Mutating a nanobody against an archaeal zinc-binding protein

An arginine projects from a helix of the target, an archaeal zinc-binding protein, offering a binder both a positive charge and a long surface to lie against. The site extends from this helix across a neighbouring strand.

Target sequence: MVRNVNENSQKENEKEILLVSCSGASNTGTLSDCVVRELVNENPKKYKLLCLPALALGRKNAMESLKNASHIIVLDGCAMKCATQILQEKGRSPDVSIELAKDCGIKKNMIPTCEKEDVKKIKELVKRATENW

Starting nanobody sequence: QVQLQESGGGLVQAGGSLRLSCVASGRLSSDTVMVWFRQAPGKERKFVAAIDESHTLYAESVKGRFTISRDNAKNTVHLQMNSLKPEDTAVYYCHSYHTPTKASYWGKGTQVTVSS

Computed backbone of the complex, before any changes:
């Protein structure tokens, strides 16, 4: 018996968390990308990355991921909230949203790097928020 | 071992405010994340807000209405709840998580009831 047939049915019942980051050009946009990618790499069964450009274009697999996600977390770098706006245009609101500059007190600049300690701390906050998901 | 004690719950009319407190028995280090969860009758426990030394995170349903804050001198975390709605009715639990050791502790909870 091949495990994959039954696993597909069981995986549809698991509550997967869709992560959406703005991945913009600023330090805080870069930070949103760093956090999301580390979360997925650490626990790919729990966290799934959404391709924001594909969602913005309405690509089929991105729209299906959005429709099927049990929970959605959005990380935006600044008050423009580009990732949140795109998500809402496609008919879904996040369960948790972060505006990194405001919510985490990080001064925005246009240097596209992420501080290792910031990634560590914000990642842990997300893990605590999703502990029982 | 860390013990957590919540207080400040009660009955309040919709639109009102409450301030919850959670006192920890030991020092809250910079590597400790403090979290509020809530559980409505018959529902799963749900995330409300989290704070580490300086960063905060909120569930979308409470963002803009609730404020989490931390007083390390008193080993206390607060949840200021404004513009309360009947949907906020739940037992509110304080939770601590120490990142390096992965030690986690739960308080006993405090009841918040919002009447319409």
């Amino acid at each position: 018996m091949v495990r994959n047939v039954n696993e597909n049915s069981q995986k549809e019942n698991e509550k997967e968390i869709l992560l959406v980051s703005c991945s913009g050009a600023s330090n805080t946009g870069t930070l949103s990308d760093c956090v999301v990618r580390e979360l997925v790499n650490e626990n790919p069964k729990k966290y799934k990355l959404l391709c924001l450009p594909a969602l913005a274009l309405g690509r089929k697999n991105a729209m299906e991921s959005l429709k099927n996600a049990s929970h959605i977390i959005v990380l935006d770098g600044c008050a423009m909230k580009c990732a949140t706006q795109i998500l809402q245009e496609k008919g879904r609101s996040p369960d948790v949203s972060i505006e990194l500059a405001k919510d985490c007190g990080i001064k925005k600049n246009m240097i596209p790097t992420c501080e290792k300690e910031d990634v560590k701390k914000i990642k842990e906050l997300v893990k605590r928020a999703t502990e029982n998901w | 071992q860390v013990q957590l004690q919540e207080s400040g719950g009660g009955l309040v009319q919709a639109g009102g405010s409450l301030r919850l407190s959670c006192v920890a028995s030991g020092r809250l280090s910079s590597d400790t994340v403090m979290v509020w969860f809530r559980q409505a009758p018959g529902k799963e426990r749900k995330f409300v807000a989290a704070i580490d030394e300086s960063h905060t995170l909120y569930a979308e349903s409470v963002k803009g209405r609730f404020t989490i804050s931390r007083d390390n001198a008193k080993n206390t975390v607060h949840l200021q709840m404004n513009s309360l709605k009947p949907e906020d009715t739940a037992v509110y639990y304080c939770h601590s998580y120490h990142t390096p050791t992965k030690a986690s502790y739960w308080g006993k909870g405090t009841q918040v009831t919002v009447s319409s």

Every structure here, and every gain, loss or tie, is a computational estimate rather than a measurement. Residues are numbered sequentially along each chain, not by an antibody scheme, and all mutations are in the binder.

In the starting design, the first running best, binder Val33, Val35 and Tyr97 gather around that arginine, target Arg128. CDR2 lies between the helix and the strand, while framework residues Glu60 and Lys63 hydrogen-bond to the strand.

As long as Ser30Tyr and Tyr97Asp are included, the binder is predicted to fall far short of the running best. Originally, Ser30 in CDR1 makes a backbone hydrogen bond to target Lys121, and Tyr97 in CDR3 rests against target Glu124 and Arg128. The mutant cannot be placed reliably, perhaps because aspartate removes the ring and brings a negative charge near Glu124.

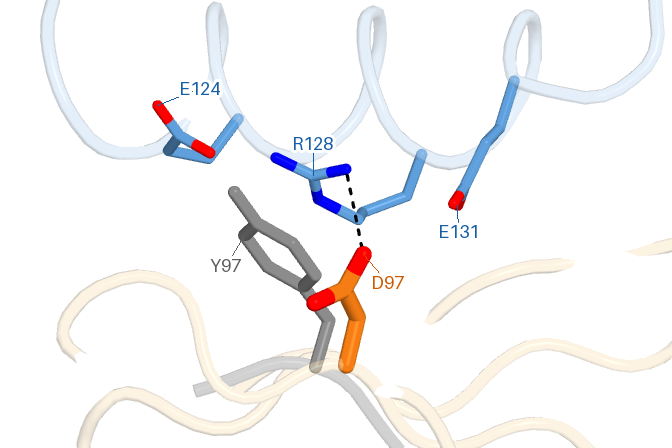
Tyr97Asp, with the old side chain gray, the new one orange, and target Glu124, Arg128 and Glu131 blue. These views use one predicted model apiece and draw its polar contacts as dashes; a bond that most other predictions lack is treated as absent in the text.

Modelled engagement of the target by the Ile51Leu, Leu57Trp mutant wanes sharply. In CDR2, Ile51 only grazes the target, whereas Leu57 nestles among target Val96, Ile98 and Leu125. No dependable arrangement emerges for the mutant, and tryptophan may be too large for this hydrophobic patch.

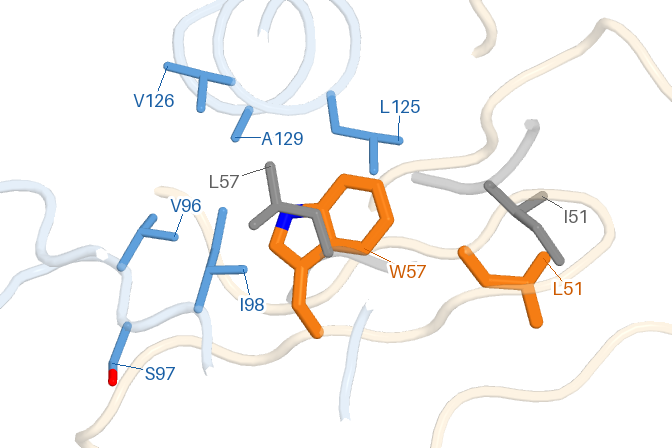
Leu57Trp and Ile51Leu with target Val96, Ile98 and Leu125.

The Leu57Pro, Thr99Gly mutant behaves in the prediction as a severely compromised binder. It gives up both the leucine and the CDR3 threonine that meets target Glu124, and its position on the target is uncertain. Proline constrains the backbone and glycine loosens it, so either could disturb its loop.

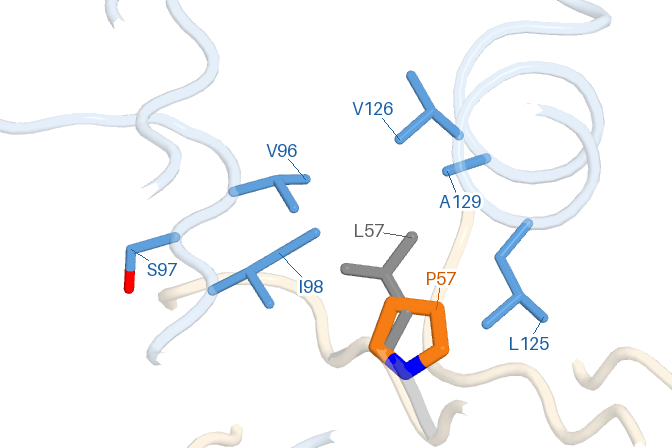
Leu57Pro, overlaid on the earlier pose, with target Val96, Ile98 and Leu125.

In the Val33Tyr, Thr56Asn mutant, the binder's predicted hold is weaker. Tyr33 in CDR1 keeps valine's contact with target Arg128 and adds Glu124 and Leu125. Asn56 in CDR2 retains the backbone pairing with target Asp103 but loses threonine's additional hydrogen bond. Touching more residues does not guarantee a better design.

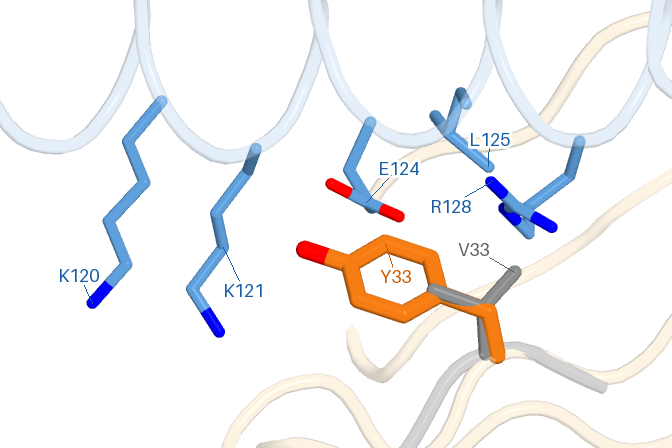
Val33Tyr with target Glu124, Leu125 and Arg128.

The model says that Asp52Asn with Ala59Glu leaves the interface about as strong as before. Within CDR2, Asn52 turns a glancing approach to target Lys121 and Leu125 into closer contact, bonding to the lysine's backbone, while position 59 stays peripheral. Binder Arg45 loses its hydrogen bond to target Asn132, which may offset the gains.

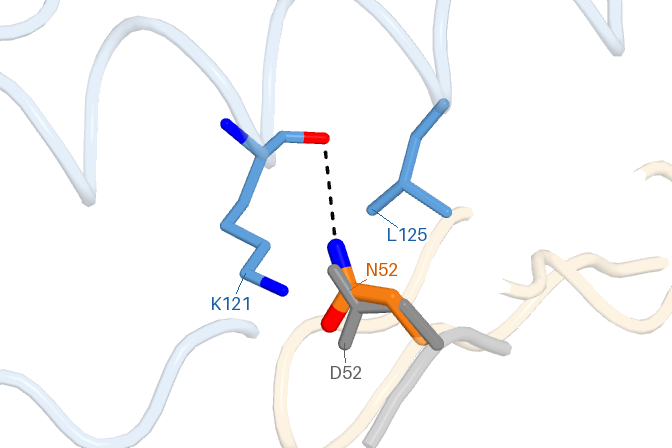
Asp52Asn with target Lys121 and Leu125.

With Ile51Trp and Thr56Val included, the binder is expected to track the running best closely. Even tryptophan at position 51 only brushes target Leu125. Val56 lies against target Asp103 and preserves the backbone pairing, which needs no side-chain hydroxyl.

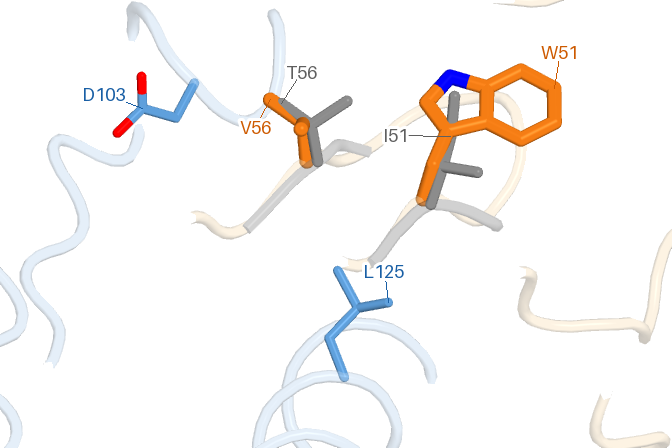
Thr56Val and Ile51Trp with target Asp103 and Leu125.

Computed engagement by the Val33Ala, His55Ser mutant intensifies. Ala33 largely withdraws from target Arg128, and Ser55 in CDR2 keeps target Cys104 while giving up histidine's contacts with Lys121 and Leu125. Elsewhere, binder Ala50 reaches target Leu125 and binder His95 bonds to target Glu131. Smaller side chains may let the surfaces settle differently, though neither mutation can be credited alone. Both are carried forward in the new running best.

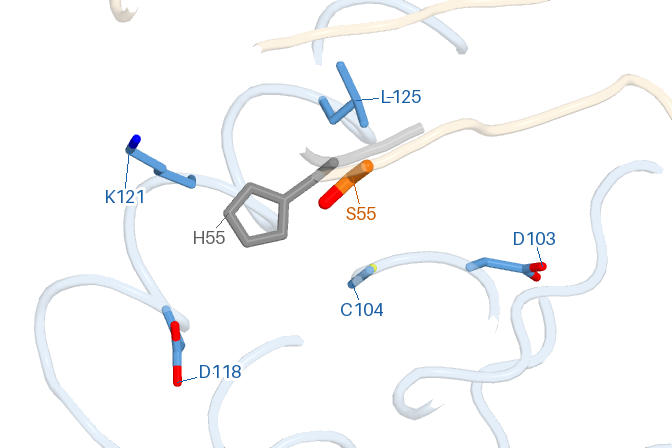
His55Ser with target Cys104, Lys121 and Leu125.

The Asp52Glu, Tyr97Arg mutant is modelled as a much poorer binder. Position 52 still touches target Leu125. Arg97 gains a salt bridge to target Glu131, but sets a positive charge beside target Arg128, where tyrosine offers a neutral ring. Repulsion plausibly outweighs the new bridge.

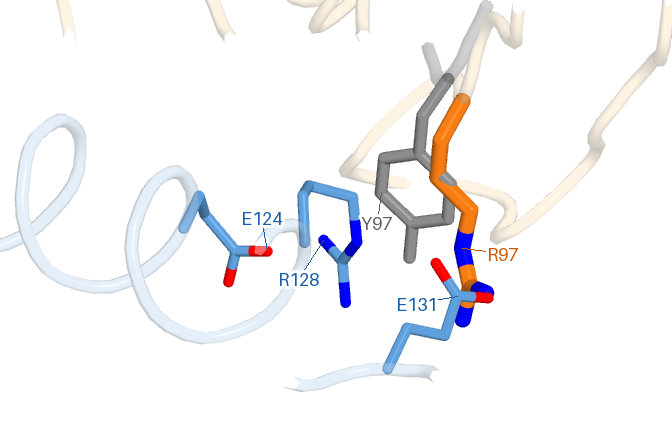
Tyr97Arg with target Glu124, Arg128 and Glu131.

In the Leu57Gln, Thr99Glu mutant, the computed hold is far weaker. Leu57 in the running best contacts target Ile98, Leu125 and Val126, a poor setting for a polar amide, and Thr99 adjoins target Glu124, which could repel a glutamate. Both explanations are tentative, since the mutant finds no trustworthy placement.

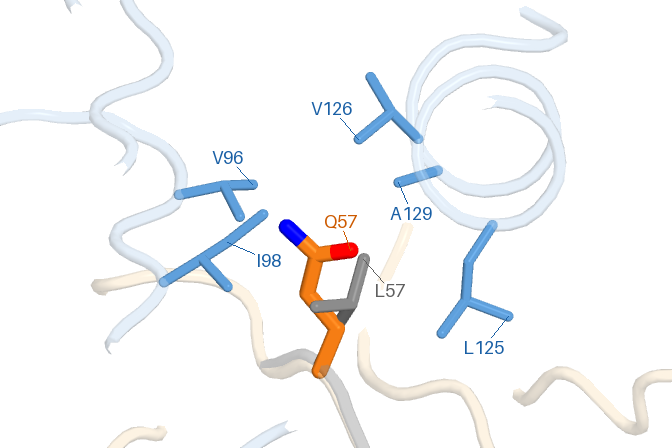
Leu57Gln, overlaid on the earlier pose, with target Ile98, Leu125 and Val126.

According to the model, Leu57Val with Ala59Asn leaves binding essentially intact. Valine loses target Val126 but still reaches Ile98 and Leu125, suggesting that a shorter aliphatic side chain can serve this patch. Asn59, like alanine, only skims target Asp95 and Val96.

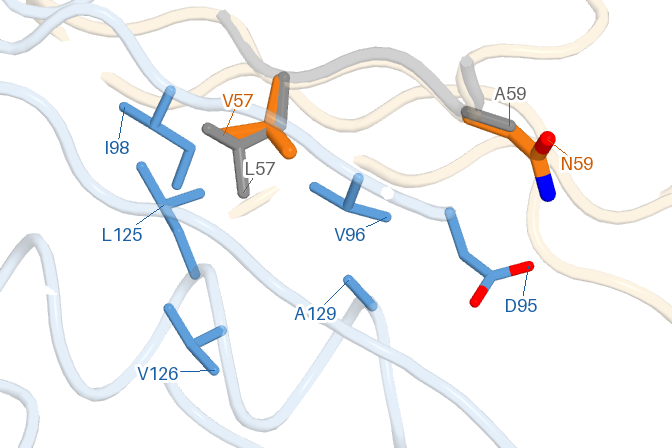
Leu57Val and Ala59Asn with target Asp95, Val96, Ile98 and Leu125.

As long as it carries Ser55Gln and Thr99Lys, the binder is predicted to underperform the running best by a wide margin. Position 55 shifts from target Cys104 to Lys121 and Leu125, and binder Glu53 loses its salt bridge to that lysine. Lys99 stays against target Glu124 without forming a bridge. Renewed bulk at position 55 may be part of the cost.

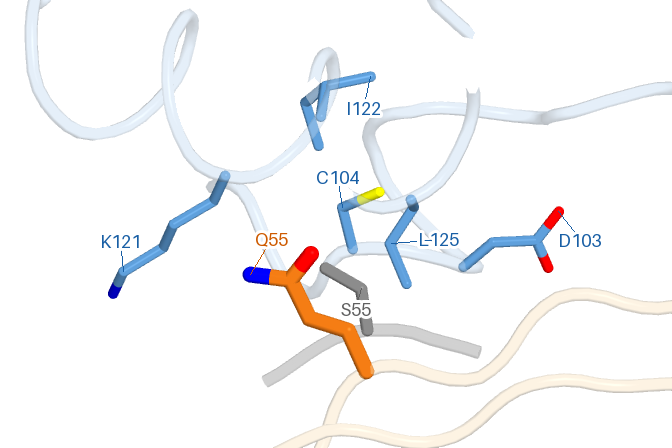
Ser55Gln with target Cys104, Lys121 and Leu125.

Predicted engagement by the Asp52Gln, Ser54Ile mutant persists almost unchanged. Glutamine maintains aspartate's contact with target Leu125. Position 54 in CDR2 remains at the fringe of target Asp103, Cys104 and Gly105, where isoleucine probably has little surface to bury.

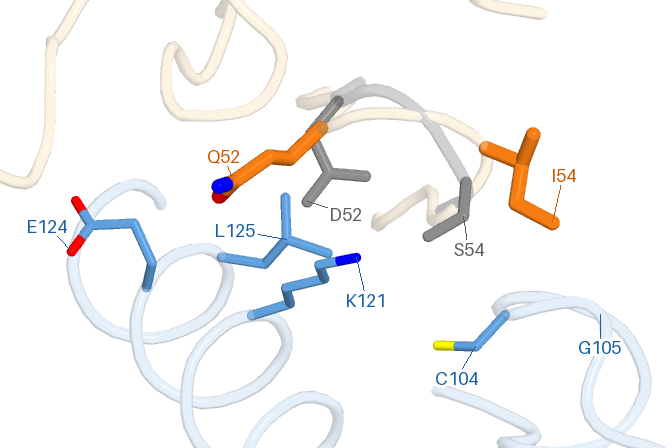
Asp52Gln and Ser54Ile with target Cys104, Gly105 and Leu125.

The Ser30Thr, Glu53Arg mutant behaves as a compromised binder in the model. Position 30 has no persistent target contact before or after. Reversing the charge at position 53 in CDR2 removes the salt bridge to target Lys121 and leaves arginine without a lasting partner, the likelier source of the decline.

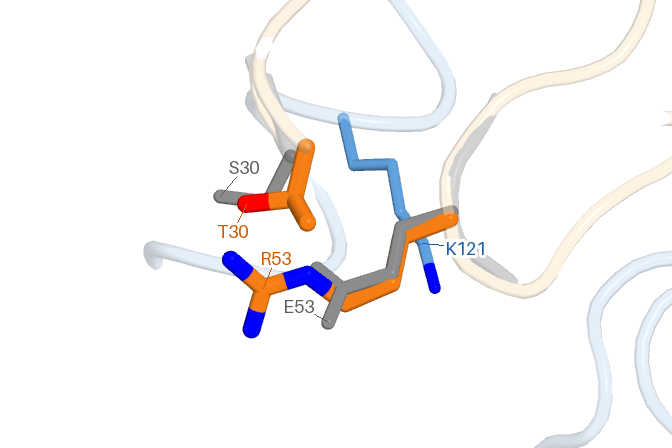
Glu53Arg and Ser30Thr with target Lys121.

In the Thr56Leu, Tyr97Lys mutant, the expected hold is much weaker. Leu56 preserves the backbone pairing with target Asp103. Lys97 stays against target Arg128 and adds a backbone hydrogen bond, yet it again substitutes a cation for the ring. Salt bridges from binder Glu44 and Glu53 to target Lys15 and Lys121 also disappear.

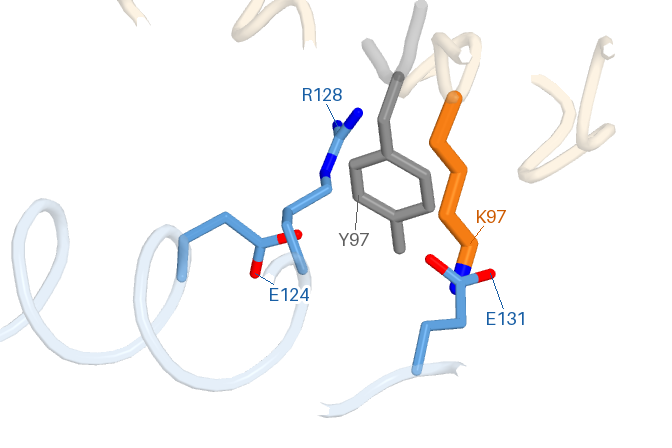
Tyr97Lys with target Glu124, Arg128 and Glu131.

The model says that Tyr97His with Thr99Leu weakens the interface. Histidine keeps contact with target Arg128 and hydrogen-bonds to it, while leucine adds target Lys121 to the contact with Glu124. These local gains do not explain the result, although binder Ala50 and His95 lose their target contacts.

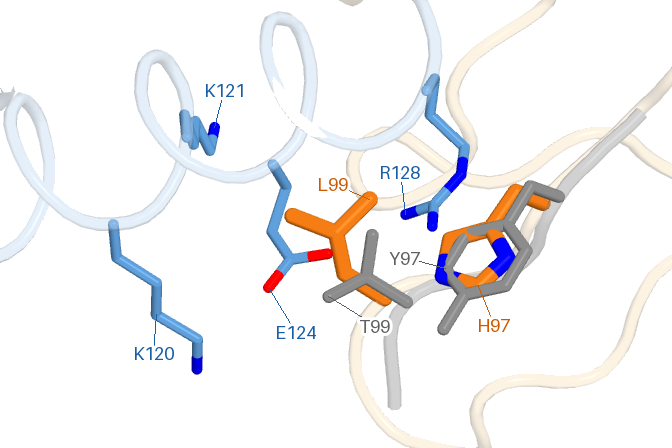
Tyr97His and Thr99Leu with target Lys121, Glu124 and Arg128.

With Ala33Val and Asp52Tyr included, the binder is predicted to outbind the running best. The restored valine again meets target Arg128, and Tyr52 spreads across target Lys121, Glu124 and Leu125, where aspartate reaches only the leucine. Broader coverage of the helix may explain the gain, though the two contributions cannot be separated. This mutant, which retains Ser55, becomes the running best.

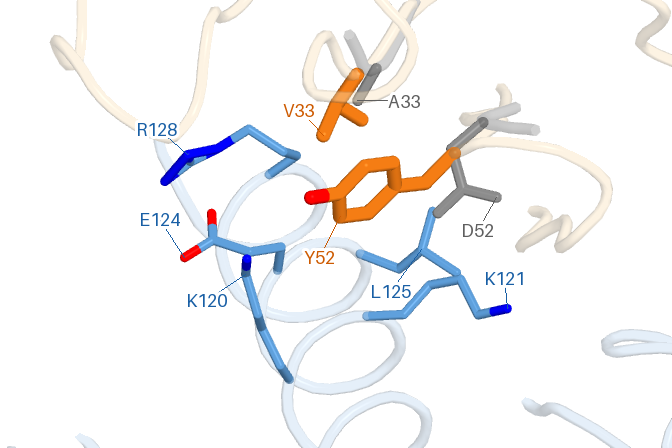
Asp52Tyr and Ala33Val with target Lys121, Glu124, Leu125 and Arg128.

Modelled engagement by the Tyr52Val, Tyr97Trp mutant stays about level. Val52 loses target Glu124 but keeps Lys121 and Leu125, while Trp97 remains against target Arg128 and gains a hydrogen bond to Glu124. One mutation may compensate for the other, and neither is carried forward.

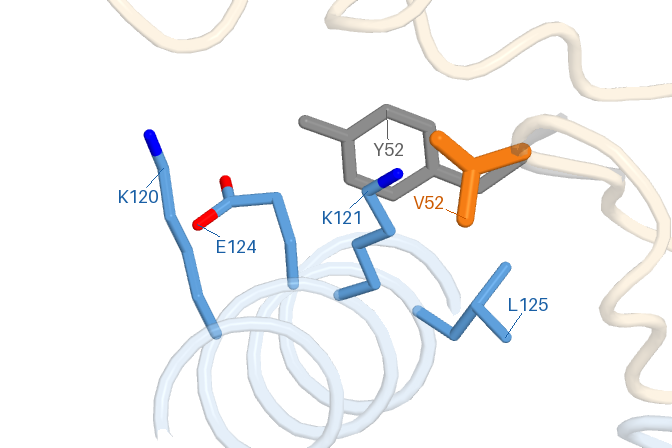
Tyr52Val with target Lys121, Glu124 and Leu125.

The best design overall differs from the start by Asp52Tyr and His55Ser, position 33 having returned to valine. It is predicted to bind far better than the starting nanobody, through a confidently modelled interface.

Final sequence: QVQLQESGGGLVQAGGSLRLSCVASGRLSSDTVMVWFRQAPGKERKFVAAIYESSTLYAESVKGRFTISRDNAKNTVHLQMNSLKPEDTAVYYCHSYHTPTKASYWGKGTQVTVSS

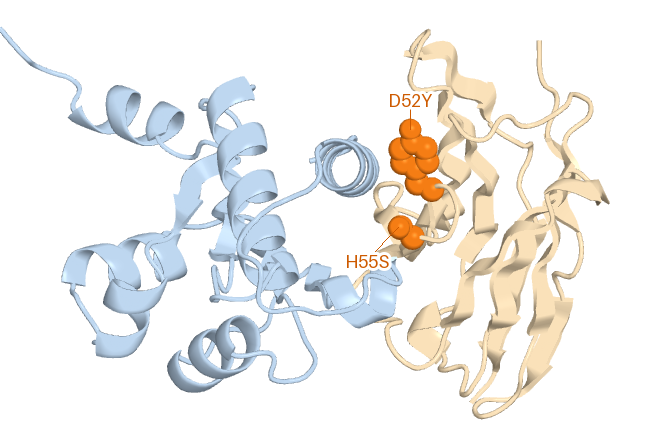
The final complex, with the target pale blue, the binder pale orange, and the Asp52Tyr and His55Ser side chains as orange spheres.

Along the target helix, the predictions favor uncharged side chains that cover the surface: binder Val33, Val35 and a tyrosine or tryptophan at 97 around target Arg128, with Tyr52 over target Leu125 and Thr99 beside target Glu124. They also favor an acid at binder position 53 for target Lys121, a small serine at 55 beside target Cys104, and leucine or valine at 57 in the hydrophobic patch. The backbone at binder position 56 pairs with target Asp103, and framework residues Arg45, Phe47, Glu60 and Lys63, never mutated here, complete the interface. Binder positions 51, 54 and 59 appear more tolerant.

The predictions disfavor a charged residue at binder position 97, tryptophan, proline or glutamine at 57, and arginine at 53, and every mutant that replaces Thr99 fares worse. Because all the mutations come in pairs, these preferences are inferences, firmest at positions 57 and 97, where several mutants agree.